Nanobody variants against a Bacteroidales nuclear pore complex subunit

The target was a nuclear pore complex subunit from a Bacteroidales bacterium, possibly a single domain of it.

Target sequence: MSAMIEPLVIQATHDCPDVILNKEMNCLEISGKALPENPKEFFNPIVDWIKEYAKEPNDETIISFKMEYINSASQKKIHDIILICKEIHERNNPVYIDWYYHPDDDGMKEEGETLSDLVKIPFRFFIY

Starting nanobody, numbered sequentially along the chain: EVQLVESGGGLVQPGGSLRLSCAASGRPISYYSTGWYRQAPGKGRELVAGIRRNDGSTGYADSVKGRFTISRDNAKNTLYLQMNSLRPEDTAVYYCAFAFGPRDLEDADGMDYWGQGTLVTVSS

Predicted starting complex, target first:
């Protein structure tokens, strides 16, 4: 059964990333700085959205992360999101994680590479 | 996927006006910070005008301030650049570009989606 979930759009702040999750437009983009005061409160709606999306994903799933900074608690939540994407991939549904980093930010690049090695689903790397 | 198509370029005399359009398809323009960039021969690509997604604020290069106006129409999914009082030094290929997430609009290398460009020639 196809559930048309409503888009989840969160405007970025100093401490919280911009979030655009829109199944109909095939747009899954998370970007900015992730150091929310309450990580569970911020990320749980996002994780719940991705779980619901994963029940009947689009024909191809591309989720993009353009992060300037990710604190430890947020790293765990981003890992949870990517693990849900892994479940889609395991059902032979195409999935790509598009991981963006600044050319001079080796740490952010290495974080994406570490997640790619750990989760073992396709990552694509872009500078910005 | 976002596809961007510029139009409205052409040949115009100094003092004239042109209106550039950037038609976006695939995604709402409101999801992005948007900008117009230009590249004159032998030069790098420079920001002309931009609209930030976060607060809708606009910014302009000093060389065009007071003469050019950036705007967008979310219903038509189109970004505009109204260029008035054109000068020969405004001659360039003009590009629209969109970026999701954080970025300094003055850094063209950080933009995620680009149009093909439209030529503006200001010559008597």
């Amino acid at each position: 059964m196809s559930a048309m979930i409503e888009p989840l759009v969160i405007q970025a702040t100093h401490d919280c990333p911009d979030v655009i999750l829109n199944k109909e437009m095939n747009c899954l983009e998370i970007s900015g700085k992730a150091l929310p005061e309450n990580p569970k409160e911020f990320f749980n709606p996002i994780v719940d959205w991705i779980k619901e999306y994963a029940k009947e994903p689009n024909d191809e799933t591309i989720i993009s992360f353009k992060m300037e900074y990710i604190n430890s608690a947020s790293q765990k939540k981003i890992h949870d999101i990517i693990l849900i994407c892994k479940e889609i991939h395991e059902r032979n549904n195409p999935v790509y994680i598009d991981w963006y980093y600044h050319p001079d930010d080796d740490g952010m690049k290495e974080e994406g590479e570490t997640l790619s090695d750990l989760v073992k689903i396709p990552f694509r790397f872009f500078i910005y | 996927e976002v596809q961007l198509v510029e139009s409205g370029g052409g040949l115009v005399q100094p003092g004239g006006s042109l209106r550039l359009s950037c038609a976006a398809s695939g995604r709402p323009i409101s999801y992005y910070s948007t900008g117009w960039y230009r590249q004159a021969p032998g030069k790098g690509r420079e920001l002309v005008a931009g609209i930030r997604r976060n607060d809708g604020s606009t910014g302009y290069a000093d060389s065009v301030k007071g003469r050019f106006t950036i705007s967008r129409d979310n219903a038509k999914n189109t970004l505009y650049l109204q260029m008035n009082s054109l000068r020969p030094e405004d001659t360039a290929v003009y590009y629209c570009a969109f970026a999701f997430g954080p970025r300094d609009l003055e850094d063209a290398d950080g933009m995620d989606y680009w149009g093909q460009g439209t030529l503006v020639t200001v010559s008597s």

All structures and binding outcomes here are a model's predictions, not measurements.

The first variant, F100E+P102Y, changed the binder's CDR3. Phe100 had rested against target Glu29, Ser31, Ser64, Lys66 and Tyr100, and Pro102 against target Ser31, Gly32 and Glu68. The pair was predicted to weaken binding greatly, and no reliable complex emerged. A carboxylate beside target Glu29 may have been repelled, although replacing the compact proline could also have contributed.

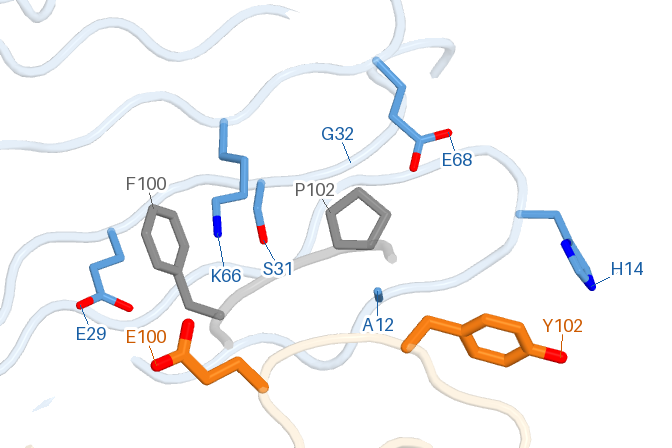
F100E+P102Y, with old side chains in gray, new ones in orange and target residues, including Glu29, Ser31, Lys66 and Glu68, in blue. Dashes in these pictures mark polar contacts in a single prediction; the text goes by what most predictions agree on, which may be fewer bonds.

G26L+F100Q replaced the same phenylalanine along with CDR1 Gly26, which grazed target Met25. This variant was expected to be a weaker binder, and its placement on the target was uncertain. Glutamine is uncharged, so polarity alone may be unwelcome at binder position 100, but the effect of G26L was not separated out.

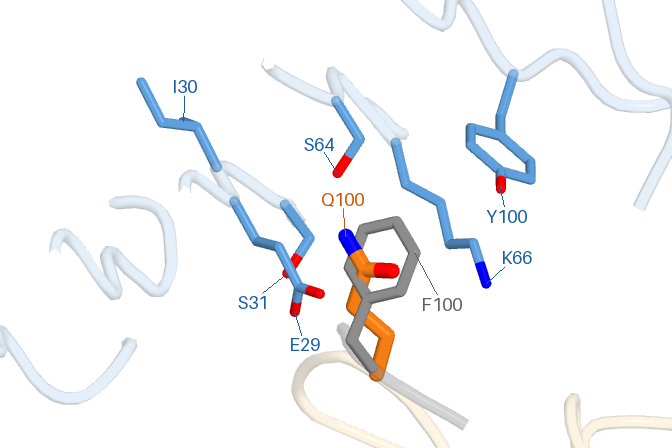
F100Q near target Glu29, Ser64, Lys66 and Tyr100.

G110S altered a CDR3 glycine that lay at the edge of target Lys66 and Tyr128. It was predicted to be beneficial and became the baseline. Ser110 only brushed Lys66, while binder Pro102 gained packing against that lysine. Serine allows fewer backbone conformations than glycine and may have steadied the loop.

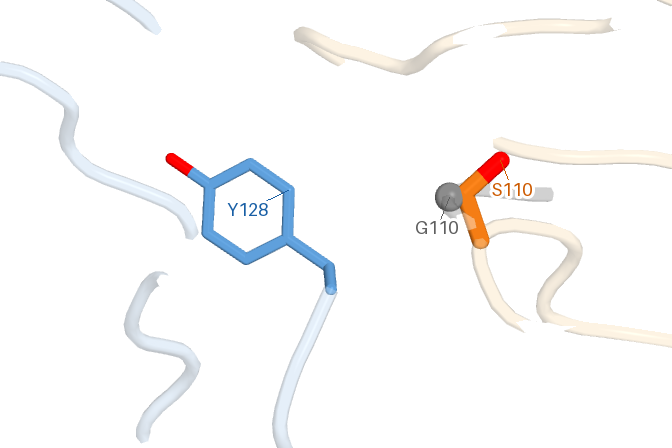
G110S near target Tyr128.

P28L+F100M changed CDR1 Pro28, which lay against target Met25, and again Phe100. These edits were predicted to strengthen binding greatly, and both were carried forward. Leu28 still contacted Met25, and Met100 packed against target Glu29, Ser64, Lys66 and Tyr100. Binder Gly101 gained a backbone hydrogen bond to target Ser31, and binder Arg53 one to target Gln11, though binder Tyr31 and Pro102 lost some packing. Flexible, nonpolar side chains may fit these surfaces better than rings, but neither edit could be credited alone.

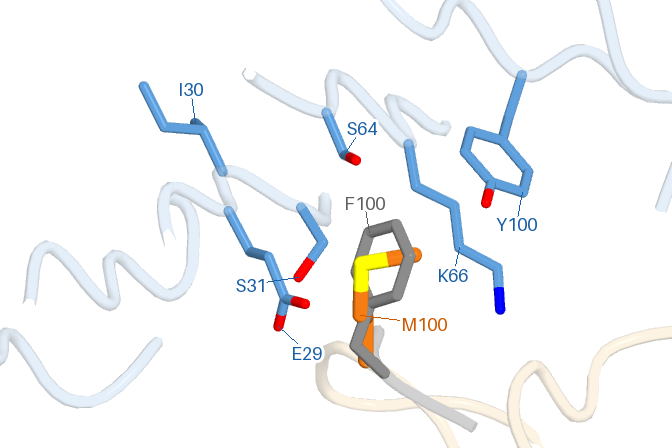
F100M near target Glu29, Ser31, Ser64, Lys66 and Tyr100.

R103W replaced a CDR3 arginine that formed a salt bridge with target Glu68 and leaned on target Tyr128 and the like-charged Lys66. The edit was predicted to be neutral, and the baseline was unchanged. Trp103 made no consistent contact, and binder Arg53 lost a hydrogen bond to target Gln11. Relief from repulsion may have offset the lost salt bridge.

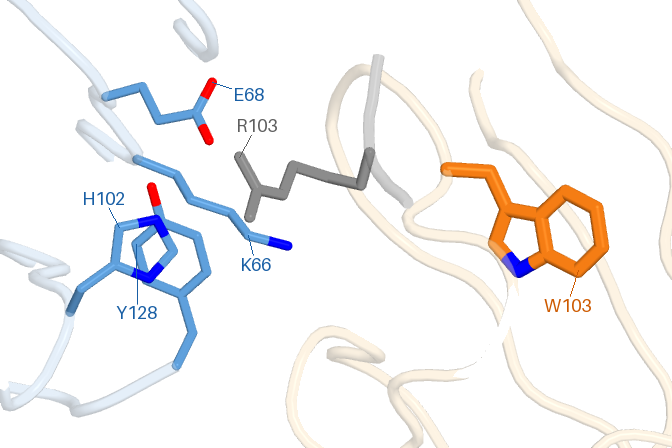
R103W near target Lys66, Glu68 and Tyr128.

In A99P, proline replaced a CDR3 alanine in marginal contact with target Lys66. This was predicted to be deleterious and was not kept. Pro99 had no lasting contact, and binder Arg27 and Arg53 lost hydrogen bonds to target Met25 and Gln11, respectively. Binder Tyr32 shifted its packing from target Glu29 to Ile20. In this background, the constrained backbone may have displaced neighboring loops.

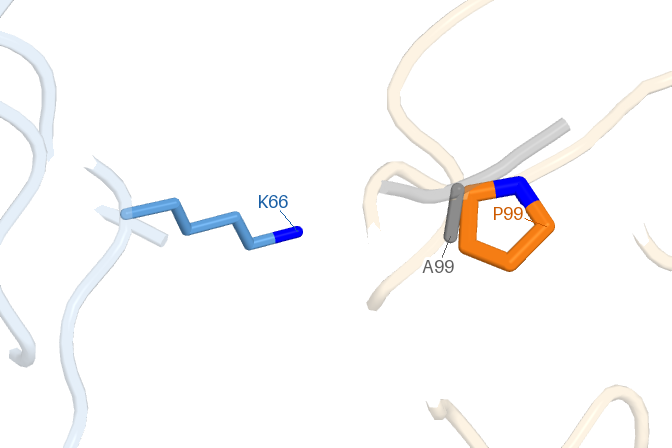
A99P near target Lys66.

D109T+Y113W changed CDR3 Asp109, which skimmed target Tyr128, and Tyr113, which hydrogen-bonded to target Glu29. The variant was expected to be a much weaker binder. Thr109 remained peripheral, Trp113 only grazed Glu29, and binder Arg27 lost its bond to the target Met25 backbone. Loss of the tyrosine hydroxyl, a good donor to a carboxylate, was a plausible cause.

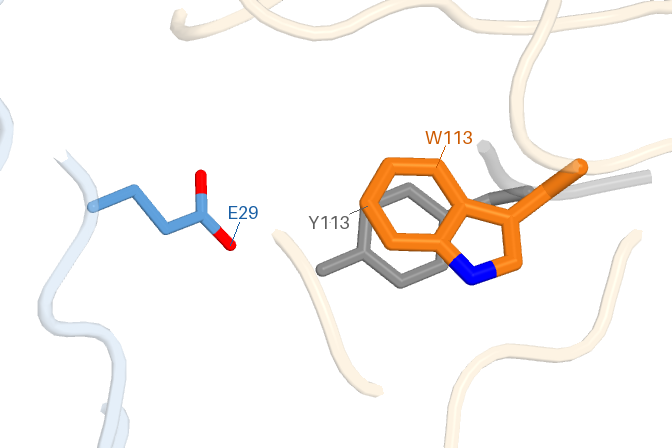
Y113W near target Glu29.

Y31F+N54I spanned CDR1 and CDR2. Binder Tyr31 had covered target Val9 and Ile20 and hydrogen-bonded to Asn22, while binder Asn54 bonded through its backbone to target Gln11. The combination was predicted to be highly damaging, and no dependable binding mode was found. Phenylalanine lacks the hydroxyl that could bond to Asn22, and branched isoleucine may have distorted CDR2.

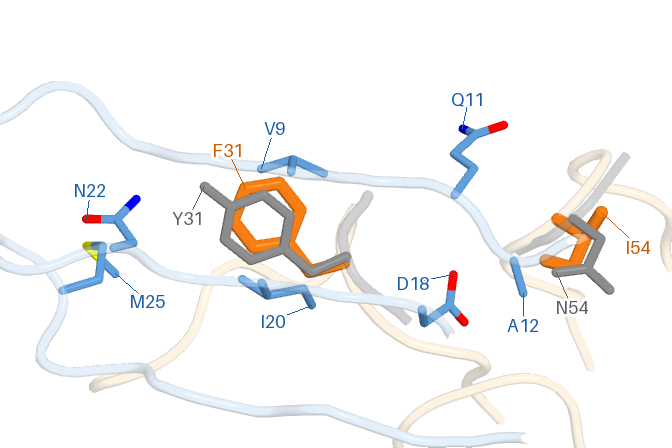
Y31F+N54I near target Val9, Gln11, Ile20 and Asn22.

L28P+D109T restored proline where binder Leu28 met target Met25, and again replaced the aspartate bordering target Tyr128. Binding was predicted to weaken sharply. Pro28 still touched Met25 and Thr109 remained marginal; binder Arg103 gained packing on target Glu68, while binder Arg53 lost its backbone bond to target Gln11. Leucine may cover the methionine more fully, though these modest changes did not explain so large a loss.

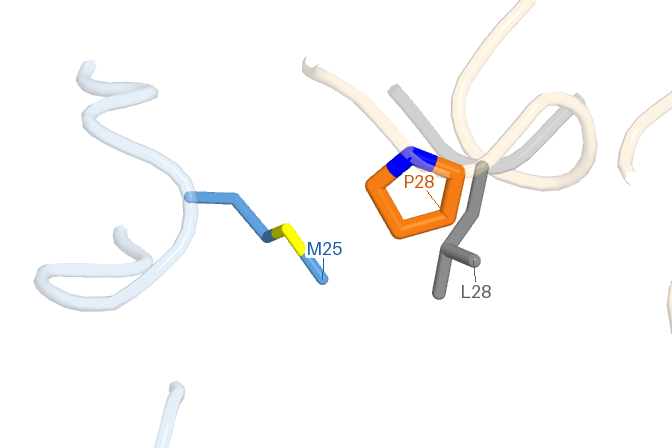
L28P near target Met25.

Y32F+M100N edited binder Tyr32, which packed against and hydrogen-bonded to target Glu29, and binder Met100, which lay across Glu29, Ser64, Lys66 and Tyr100 of the target. The pair was predicted to be strongly deleterious, leaving the complex poorly defined. It removed a hydroxyl donor and again made position 100 polar, either of which could have undermined the site around Glu29.

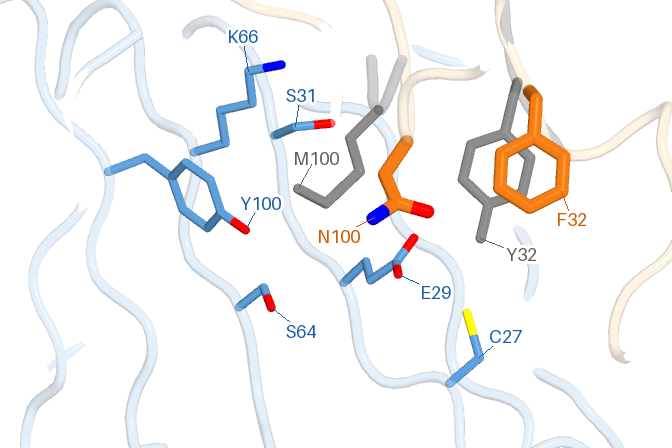
Y32F+M100N laid onto the baseline's pose, near target Glu29, Ser64, Lys66 and Tyr100.

S110T+Y113R replaced binder Ser110, whose backbone in this baseline bonded to target Lys66, and binder Tyr113, a hydrogen-bond partner of target Glu29. A much weaker binder was expected. Thr110 only brushed Lys66, and Arg113 formed no stable contact despite a charge complementary to Glu29. Binder Asp112 lost packing on Lys66, and binder Arg27 and Arg53 lost hydrogen bonds. Side-chain geometry may matter more here than charge.

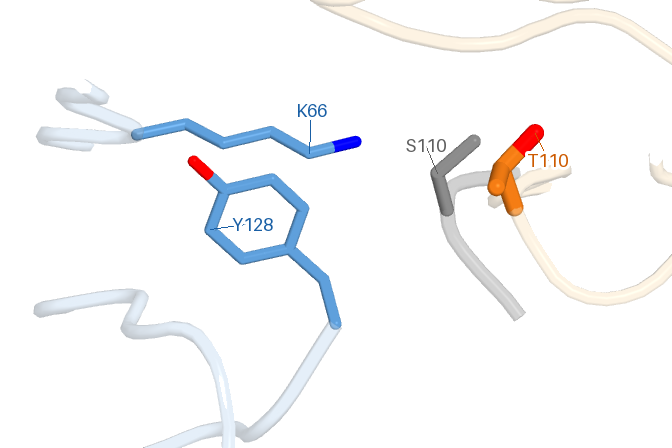
S110T near target Lys66 and Tyr128.

Y31Q+Y32H replaced the adjacent CDR1 tyrosines, the first touching target Val9, Ile20 and Asn22 and the second target Glu29. This was predicted to weaken binding greatly, and the model found no convincing orientation. Both substitutes can form hydrogen bonds, but they probably lacked tyrosine's reach and nonpolar surface.

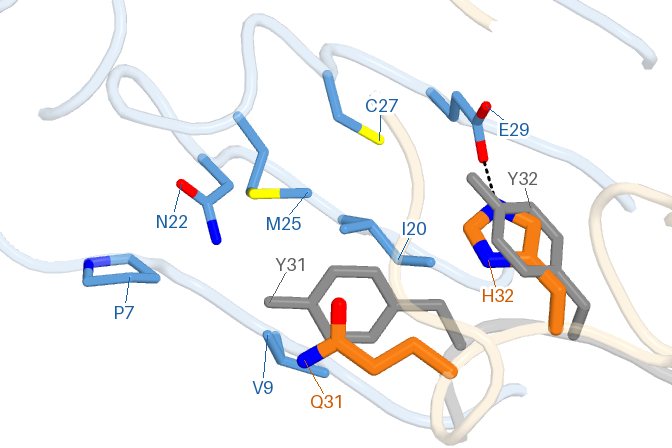
Y31Q+Y32H near target Val9, Ile20, Asn22 and Glu29.

R103W+A108V+D109T combined changes in CDR3. Arg103 had contacted target Lys66, Glu68 and Tyr128, Ala108 had no regular partner, and Asp109 bordered Tyr128. The set was predicted to be advantageous and became the baseline. None of the new side chains engaged the target appreciably, but binder Met100 gained a backbone hydrogen bond to Lys66, and binder Pro102 moved from target Ala12 to Gly32. The benefit probably came through loop shape. R103W alone had been neutral, and the benefit here suggested that D109T was not sufficient to explain the earlier losses.

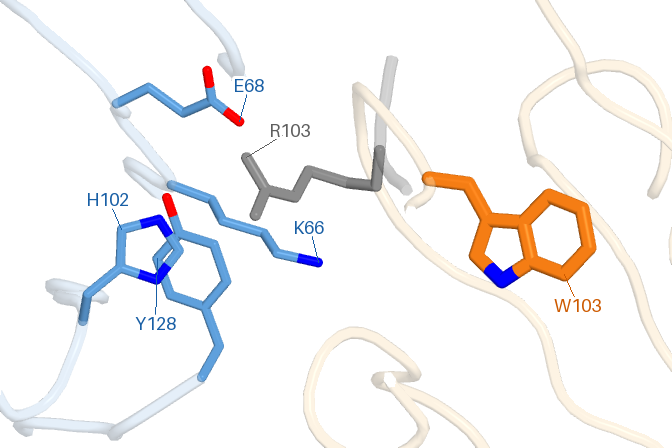
R103W near target Lys66, Glu68 and Tyr128.

L28P+R52K exchanged binder Leu28, beside target Met25, and CDR2 Arg52, which had no persistent target contact. The variant was predicted to be severely damaging. Pro28 still met Met25 and Lys52 stayed off the interface, so the contacts offered no explanation. A second large loss involving L28P nevertheless pointed toward a preference for leucine.

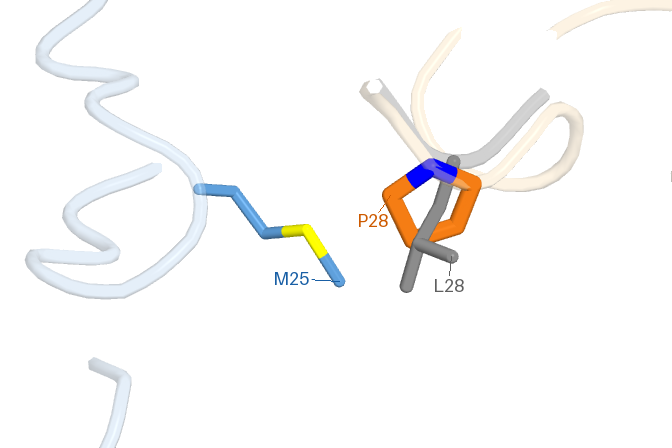
L28P near target Met25.

S33D placed a negative charge at a CDR1 serine that did not regularly touch the target. It was predicted to weaken binding and was not adopted. Asp33 also made no consistent contact. Binder Tyr32 gained packing on target Ile20, but binder Arg27 lost its bond to the target Asn26 backbone, and binder Arg53 its packing on target Asp18. The effect was presumably indirect.

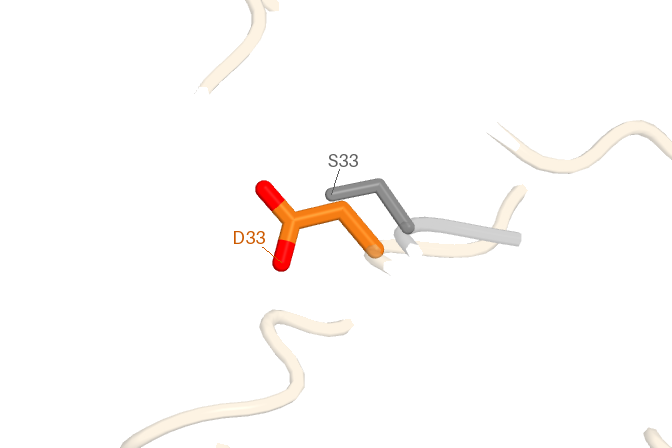
S33D, with no target residue close enough to be drawn.

S33D+A99P changed that serine together with binder Ala99, at the fringe of target Lys66. The pair was expected to give a stronger binder and became the baseline, although each edit had been predicted to be deleterious alone, A99P on an earlier baseline. Asp33 stayed off the target and Pro99 only grazed Lys66. Binder Tyr32, Pro102 and Trp103 gained packing on target Ile20, Ala12 and Ser31, respectively, while Tyr32 lost its packing on target Glu29 and binder Arg27 its bonds to the target backbone. The edits may have jointly repositioned the loops, or the newer CDR3 may have accommodated proline better.

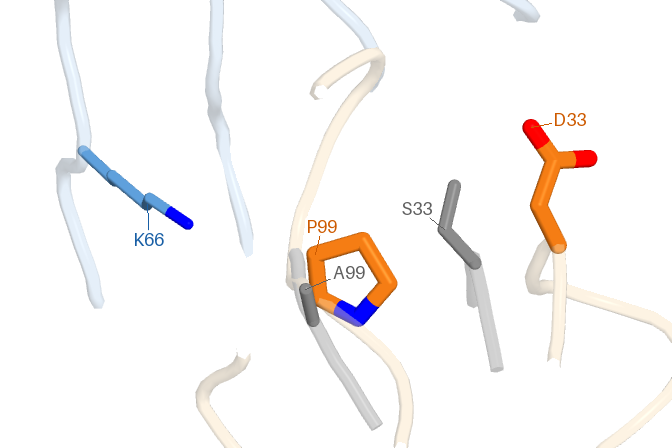
S33D+A99P near target Lys66.

Y32D+R53H replaced binder Tyr32, which touched target Ile20 and bonded to Glu29, and binder Arg53, which formed a salt bridge with target Asp18. These edits were predicted to be highly deleterious, and no credible complex resulted. Aspartate would likely repel Glu29, while the shorter, mostly neutral histidine would be a poor partner for Asp18.

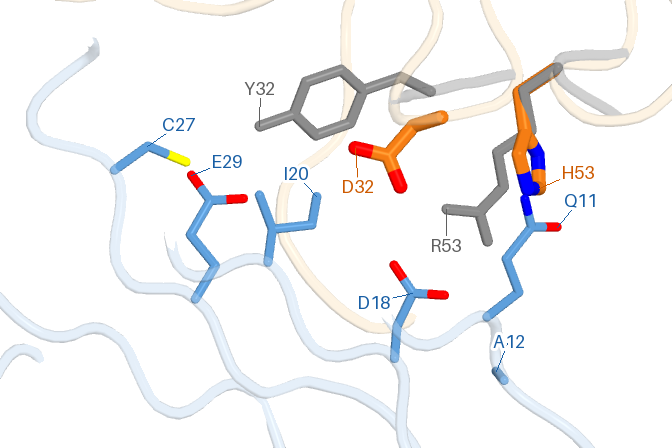
Y32D+R53H laid onto the baseline's pose, near target Asp18, Ile20 and Glu29.

G101K+Y113D altered CDR3 Gly101, whose backbone bonded to target Ser31, and Tyr113, which bonded to target Glu29. The variant was expected to be a far weaker binder and could not be placed reliably. Lysine may have crowded a close backbone approach, and aspartate exchanged a donor for a charge likely to repel Glu29.

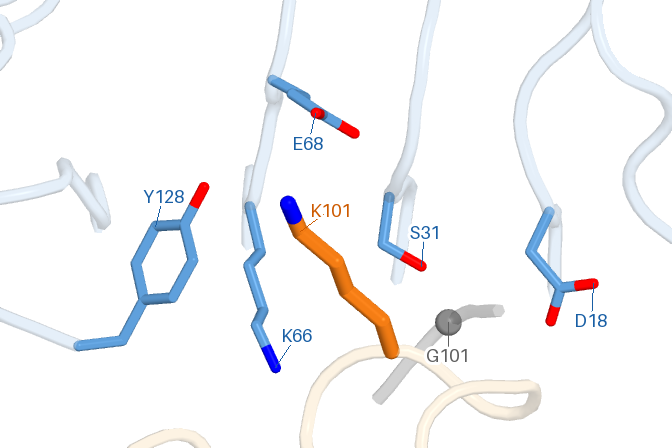
G101K laid onto the baseline's pose, near target Asp18, Ser31, Lys66 and Glu68.

The best design carried P28L+S33D+A99P+F100M+R103W+A108V+D109T+G110S. It had a confidently modelled interface and was predicted to bind much more strongly than the starting nanobody.

Final sequence: EVQLVESGGGLVQPGGSLRLSCAASGRLISYYDTGWYRQAPGKGRELVAGIRRNDGSTGYADSVKGRFTISRDNAKNTLYLQMNSLRPEDTAVYYCAFPMGPWDLEDVTSMDYWGQGTLVTVSS

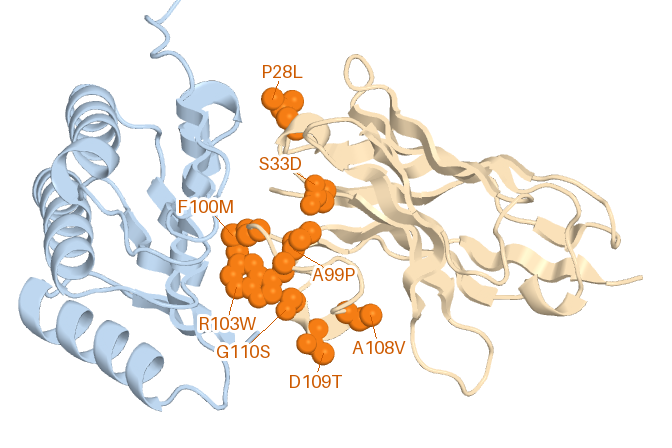
The final complex, with the target in pale blue, the binder in pale orange and side chains that differ from the start as orange spheres.

Overall, the predictions favored a binder organized around target Glu29 and Lys66. Glu29 took a salt bridge from binder Arg27 and hydrogen bonds from binder Tyr32 and Tyr113. Lys66 paired with binder Asp112 and with the backbone at positions 100 and 110. Binder position 100 suited a nonpolar side chain, with methionine lying across both residues and reaching target Ser64 and Tyr100. Around this center, the favored binder residues were Leu28 against target Met25, Tyr31 against Val9, Ile20 and Asn22, Arg53 opposite Asp18, and a compact Gly101 and Pro102 beside target Ser31 and Gly32.

The predictions disfavored polar residues at binder position 100, acidic residues facing target Glu29, replacement of binder Tyr31, Tyr32 or Tyr113, and a return to Pro28, although all of this evidence came from combined edits. At peripheral binder positions such as 33 and 99, the predicted effect depended on the other edits present, so such changes are best evaluated in combination as well as singly.